# Designing an antibody against a Sporocytophaga RNA-binding protein

The target was an RNA-binding protein from Sporocytophaga, possibly a single domain of it.

Target sequence: MYKKPEKIKTPTSRNSDVASLKDCIDDLINVYKLRGRLSEAEITGNWEKIMGKTISSRTEEIYFKDKKLFIKINSAPLKNELSFSKNKIIEKINEAVKSDVVSEIIFL

Starting antibody Fv, with VH and VL each numbered sequentially: VH: EVQLQQSGTVLARPGASVKMSCEASGYTFTKFDIHWLKKRPGQGLEWIGTIIPFIGVASYNQRFKGKAKLTAVTSTSTAYMELSSLTNEDSAVYYCTRDLETGENVDAFEYWGQGTTLTVSS VL: DIQMTQTTSSLSASLGDRVTISCRASQDIKNYLTWYQQKPDGTVKLLIYYASNLLSGVPSRFSGSGSGTDYSLTISNLEQEDVANYFCQQGKVLPFTFGGGTKLEIK

All structures and binding outcomes here are computational predictions, and none has been measured.

## VH D33F

The first candidate, VH D33F, scored far below the starting design. The CDR-H1 aspartate had hydrogen-bonded to both the side chain and the backbone of target T54. Phenylalanine can make neither bond, and the model could no longer place the antibody with confidence.

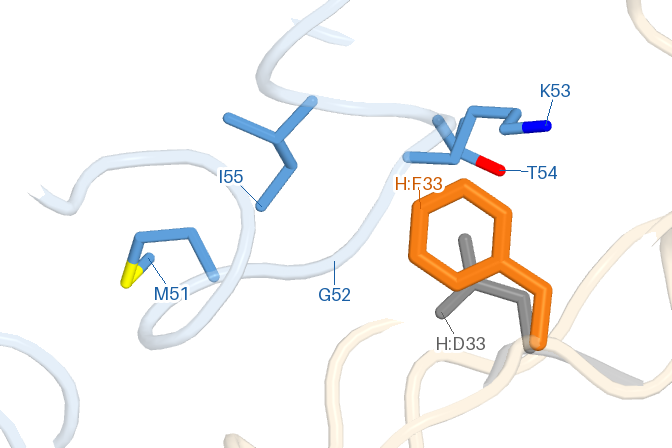
VH D33F laid onto the earlier pose near target M51 to I55, with the old side chain gray, the new one orange and target residues blue. Here and below, any dashes link polar atoms that lie close in one sampled model; the text goes by what most predictions agree on, which may be fewer bonds.

## VH D33Y

Tyrosine at the same position was also expected to hurt badly, and no reliable pose emerged. Its hydroxyl can form hydrogen bonds, but at the far end of a large ring it was probably ill placed to replace the aspartate's bonds to target T54.

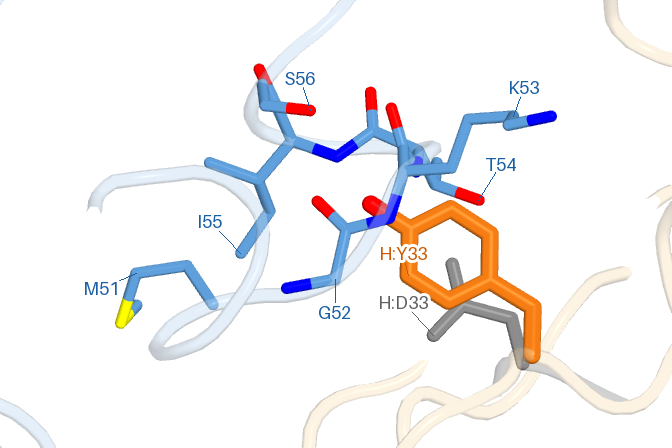
VH D33Y overlaid on the earlier pose beside target M51 to S56.

## VH D33L

VH D33L fell far below the start too, again with an uncertain pose. Leucine is much closer to aspartate in shape, which suggests that losing the polar group beside target T54 mattered, beyond any problem of bulk. D33 stayed.

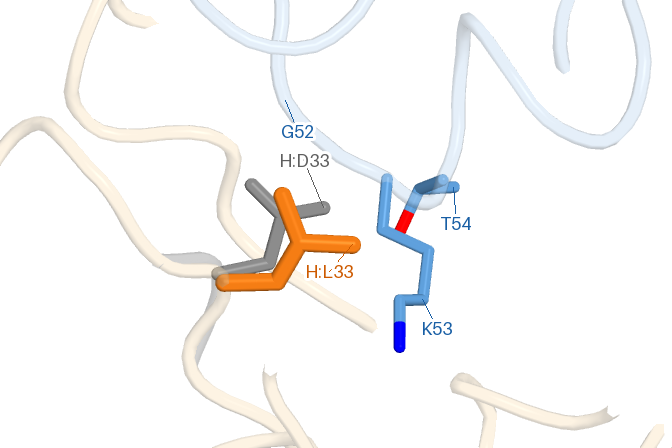
VH D33L superimposed on the earlier pose next to target G52, K53 and T54.

## VH G56L

In CDR-H2, VH G56L was expected to help, and it became the best design so far. The glycine had only grazed target K88, whereas the leucine formed a hydrogen bond to it through its backbone. Since the new contact did not involve the leucine side chain, the benefit may have come from restraining a flexible loop in a useful shape.

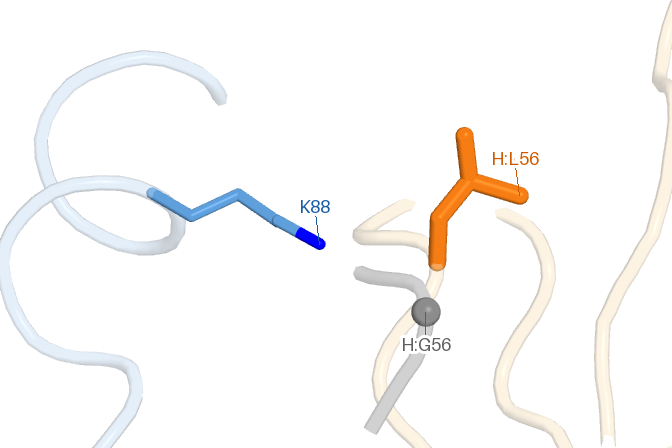
VH G56L beside target K88.

## VH I55G and VL L94Q

Combining VH I55G with VL L94Q gave a score far below the best design so far and left the binding pose unresolved. VH I55 had packed against target M51, I89 and K92, and VL L94 against target R58. Glycine removed one hydrophobic side chain and glutamine made the other polar. Either change could have been responsible, and neither was kept.

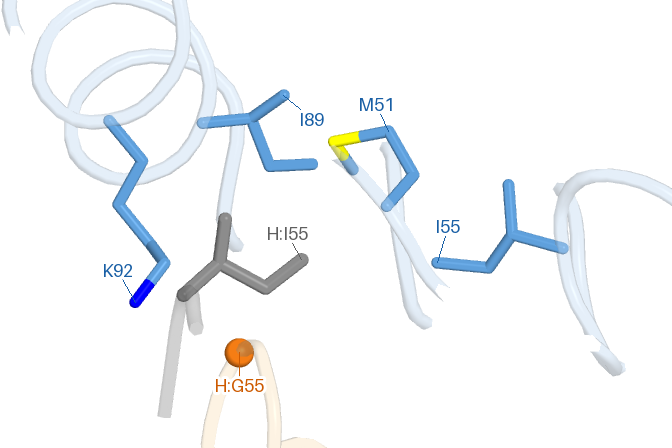
VH I55G with target M51, I55, I89 and K92.

## VH A58S

VH A58S scored about level with the best design so far. Alanine and serine both made only glancing contact with target E81, so the added hydroxyl apparently found no useful partner. The alanine was retained.

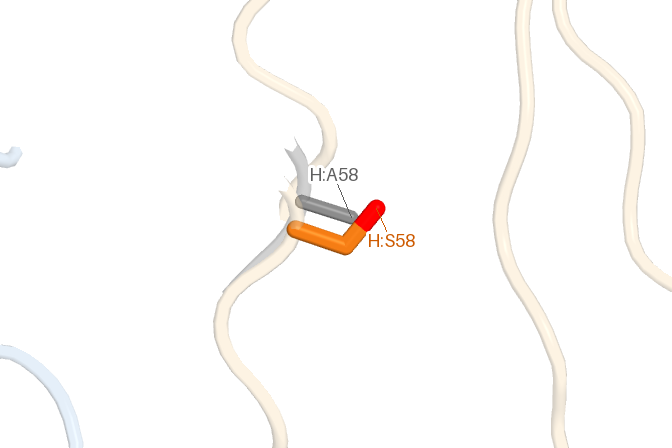
VH A58S, with no target residue near enough to be drawn.

## VH S59Y

The next candidate, VH S59Y, scored above the best design so far and replaced it. The small CDR-H2 serine had scarcely reached target L78 and E81. Tyrosine packed against both, and against target T54 and I55 as well, plausibly filling an empty space between the two helices.

The surrounding contacts shifted. VH I52 moved from target I55 to M51, VH F54 gained target K49, and VH I55 gained target I50. VH D33 lost its hydrogen bonds to target T54, yet the exchange was predicted to be favorable overall.

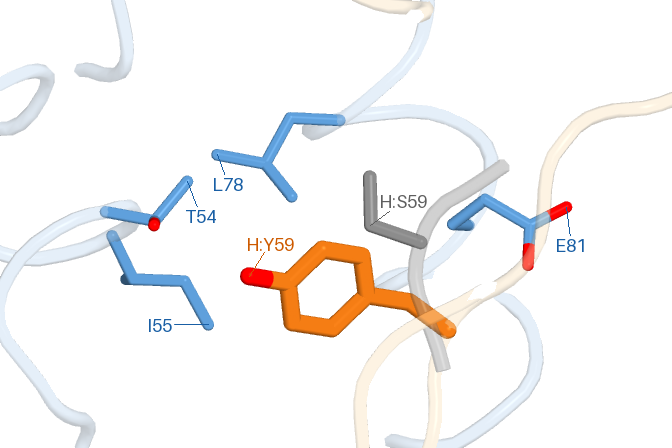
VH S59Y among target T54, I55, L78 and E81.

## VH Y59S and VH N105T

Pairing the reversion VH Y59S with VH N105T was expected to hurt. Serine gave up the ring's packing, and in CDR-H3 the threonine only brushed target S57, where asparagine had packed against it. The VH D33 bonds to target T54 returned, but did not compensate. Losing the tyrosine could explain the drop, leaving the effect of N105T unknown. Both mutations were discarded.

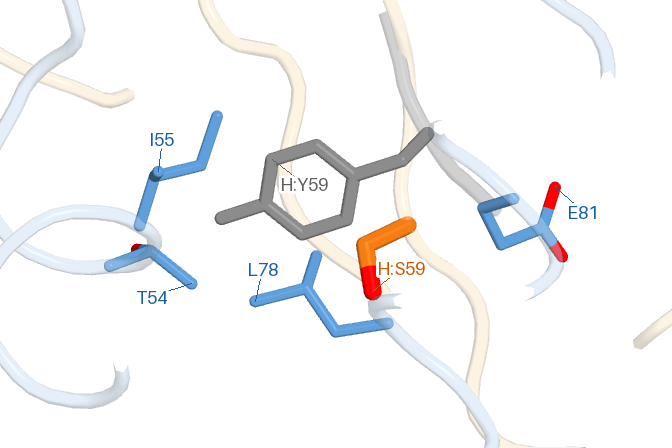
VH Y59S with target T54, I55, L78 and E81.

## VH D107Y

With VH D107Y, the score dropped far below the best design so far. This CDR-H3 aspartate had formed a salt bridge with target R58, while also packing against and hydrogen-bonding to target T54. Tyrosine merely packed against R58, and the backbone bond from VH Y60 to target E81 disappeared too. A neutral ring seemed a poor substitute for a negative charge beside the arginine, so D107 stayed.

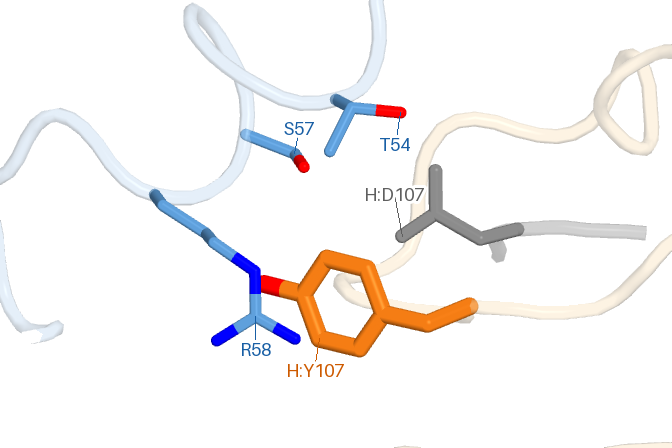
VH D107Y near target T54, S57 and R58.

## VH I52P

VH I52P was expected to make little difference. Proline packed against target M51 as isoleucine had, although nearby VH F54 lost its contact with target K49. Either nonpolar side chain appeared adequate here, and the isoleucine was kept.

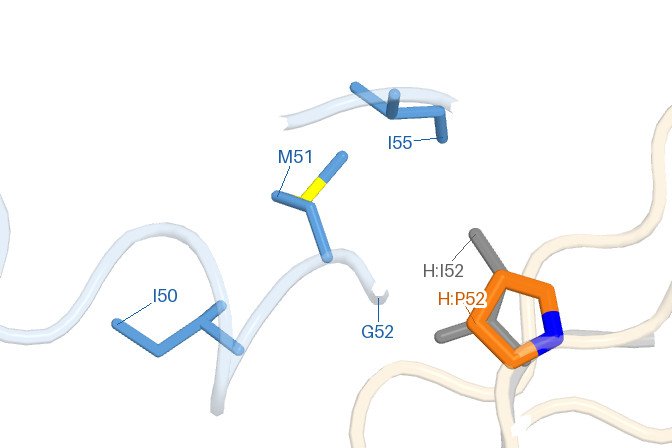
VH I52P beside target I50, M51, G52 and I55.

## VH L100M and VH D107F

Together, VH L100M and VH D107F scored below the best design so far and were set aside. Methionine preserved the backbone hydrogen bond from position 100 to target K53. Phenylalanine packed against target T54, S57 and R58, but gave up the aspartate's hydrogen bond and salt bridge. That loss is the likelier cause, given the D107Y result, though the two mutations were not separated.

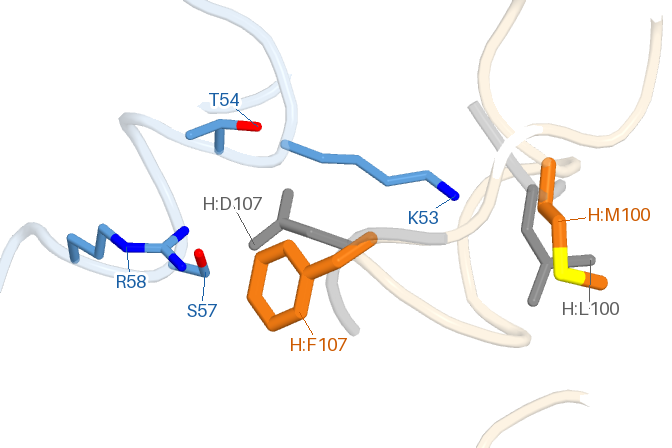
VH D107F and VH L100M with target K53, T54, S57 and R58.

## VH V57I and VH Y59S

A candidate carrying VH V57I and VH Y59S was expected to hurt. Isoleucine packed against target K88 and I89 just as valine had. Serine hydrogen-bonded to target E81 but could not cover the surface that tyrosine had. VH D33 gained backbone partners on the target, while VH D107 lost its hold on target T54. The missing ring was again a plausible explanation, and neither change was carried forward.

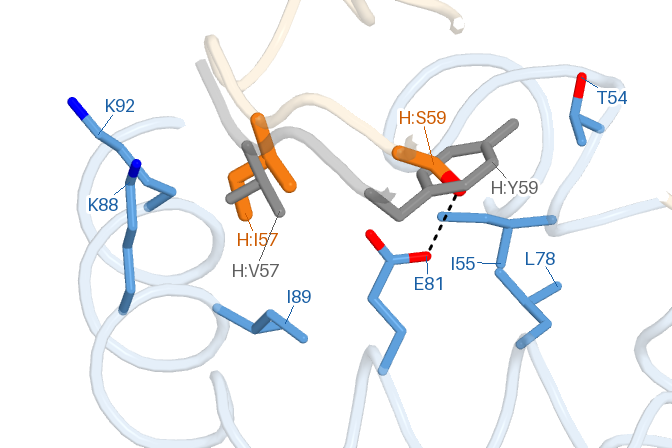
VH Y59S and VH V57I with target T54, I55, L78, E81, K88, I89 and K92.

## VH D33E

VH D33E scored on a par with the best design so far. In this background, the aspartate only skimmed target M51 through T54. The longer glutamate packed against target G52 and restored hydrogen bonds to the side chain and backbone of T54. The contacts do not explain why this brought no predicted gain. An acidic replacement was at least tolerated, but D33 remained.

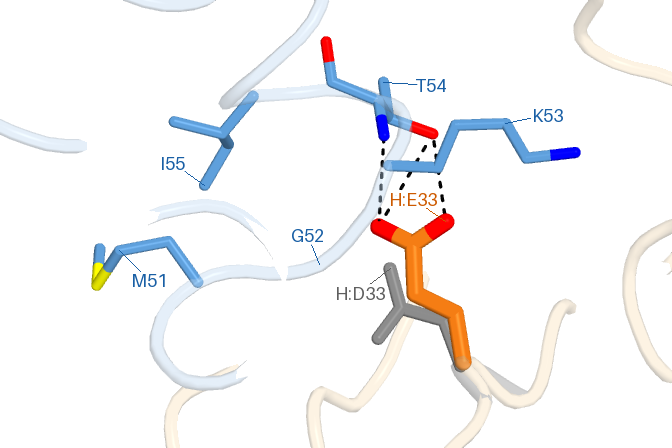
VH D33E alongside target M51 to I55.

## VL V93E and VL L94I

In CDR-L3, VL V93E and VL L94I were together expected to help, and this candidate became the best design so far. The valine had made no consistent contact with the target, whereas glutamate hydrogen-bonded to target S75 and packed against P77. At position 94, leucine had packed against target T54 and L78, and isoleucine now sat against P77 and L78.

VH N105 also gained packing against target K53 and hydrogen bonds to S57 and the K53 backbone. The pair appeared to extend the interface toward the start of the helix bearing target P77, but neither mutation can be credited alone.

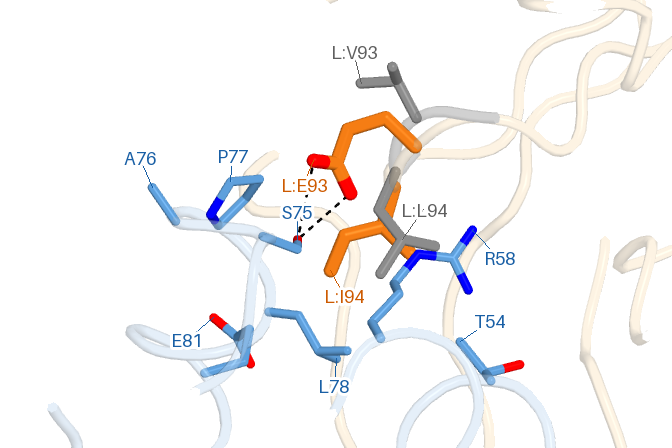
VL L94I and VL V93E near target T54, R58, S75, P77 and L78.

## VL F96Y

Adding a hydroxyl with VL F96Y left the score essentially unchanged. Both rings lay at the fringe of target T54 and R58. VH Y59 lost a hydrogen bond to target T54 and VH K65 lost its packing against target E81, with no clear net cost. The phenylalanine stayed.

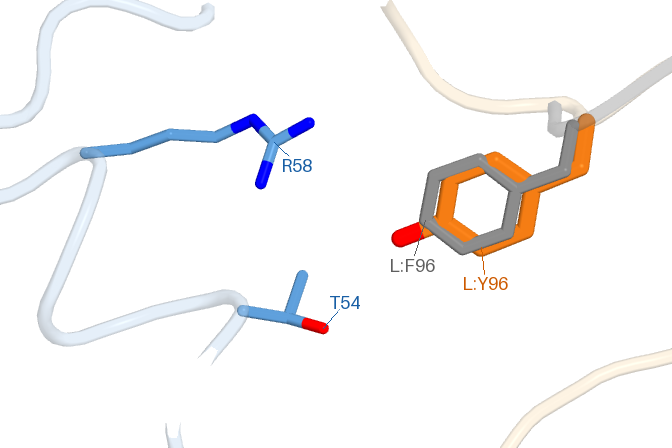
VL F96Y next to target T54 and R58.

## VH F54Y

VH F54Y was expected neither to help nor to hurt. Tyrosine kept the packing against target K49 and I50 and also reached A96. The ring common to both residues probably supplied what mattered, and the mutation was not adopted.

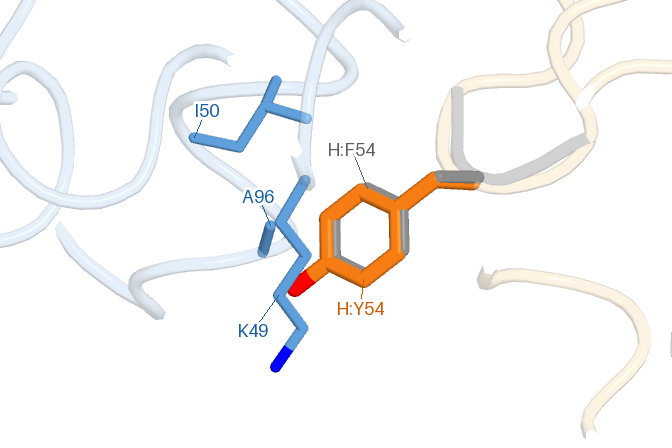
VH F54Y with target K49, I50 and A96.

## VH Y59S

On its own, VH Y59S scored below the best design so far. Tyrosine had hydrogen-bonded to target T54 and packed against T54, I55, L78 and E81, while serine retained only the E81 contact. VH N105 also lost its hydrogen bonds to target K53 and S57, although VH D33 and V106 picked up bonds to K53. With no accompanying mutation, this reversion supported the value of the tyrosine, which was kept.

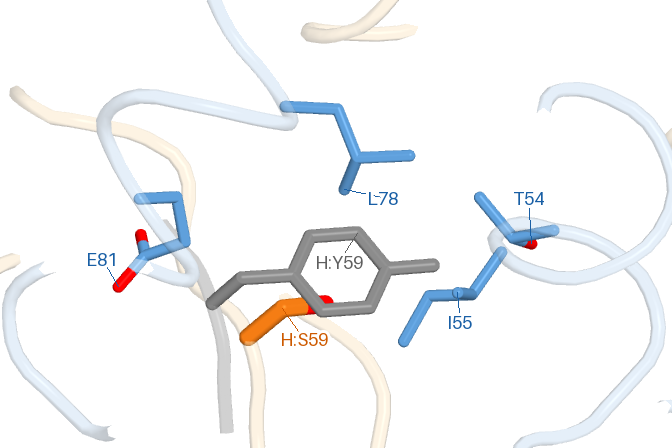
VH Y59S against target T54, I55, L78 and E81.

## The final design

The best design overall carried VH G56L, VH S59Y, VL V93E and VL L94I. It scored far above the starting antibody, and its interface was predicted with confidence.

Final sequence: VH: EVQLQQSGTVLARPGASVKMSCEASGYTFTKFDIHWLKKRPGQGLEWIGTIIPFILVAYYNQRFKGKAKLTAVTSTSTAYMELSSLTNEDSAVYYCTRDLETGENVDAFEYWGQGTTLTVSS VL: DIQMTQTTSSLSASLGDRVTISCRASQDIKNYLTWYQQKPDGTVKLLIYYASNLLSGVPSRFSGSGSGTDYSLTISNLEQEDVANYFCQQGKEIPFTFGGGTKLEIK

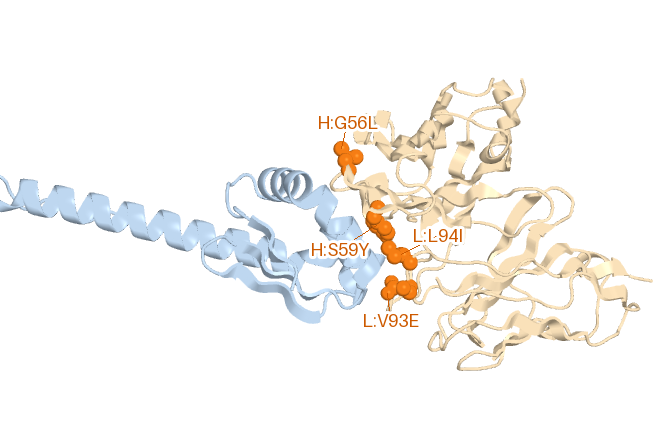
The final complex, with the target pale blue, the antibody pale orange and the side chains that differ from the start shown as orange spheres.

## What this target wants from a binder

The predictions favor a tyrosine at VH 59, spanning target T54, I55, L78 and E81, and an aspartate at VH 107, pairing with target R58 and bonding to T54. They also favor nonpolar packing from VH 52, 54, 55 and 57 across target K49 to M51, K88, I89 and K92, with leucine preferred over glycine at VH 56. Proline at VH 52 and tyrosine at VH 54 were tolerated.

On the light chain, the favored combination was glutamate at VL 93 and isoleucine at VL 94, meeting target S75, P77 and L78. Polar contacts completed the modelled interface, including VH N105 with target K53 and S57, and VH K65 with target E81.

The predictions argue against shrinking VH 59 to serine, putting an aromatic ring at VH 107, or combining VH I55G with VL L94Q. VH 33 looks best kept acidic, although hydrophobic replacements were tried only in the starting design. Extra hydroxyls at the fringe of the interface, at VH 58 or VL 96, offered no predicted advantage.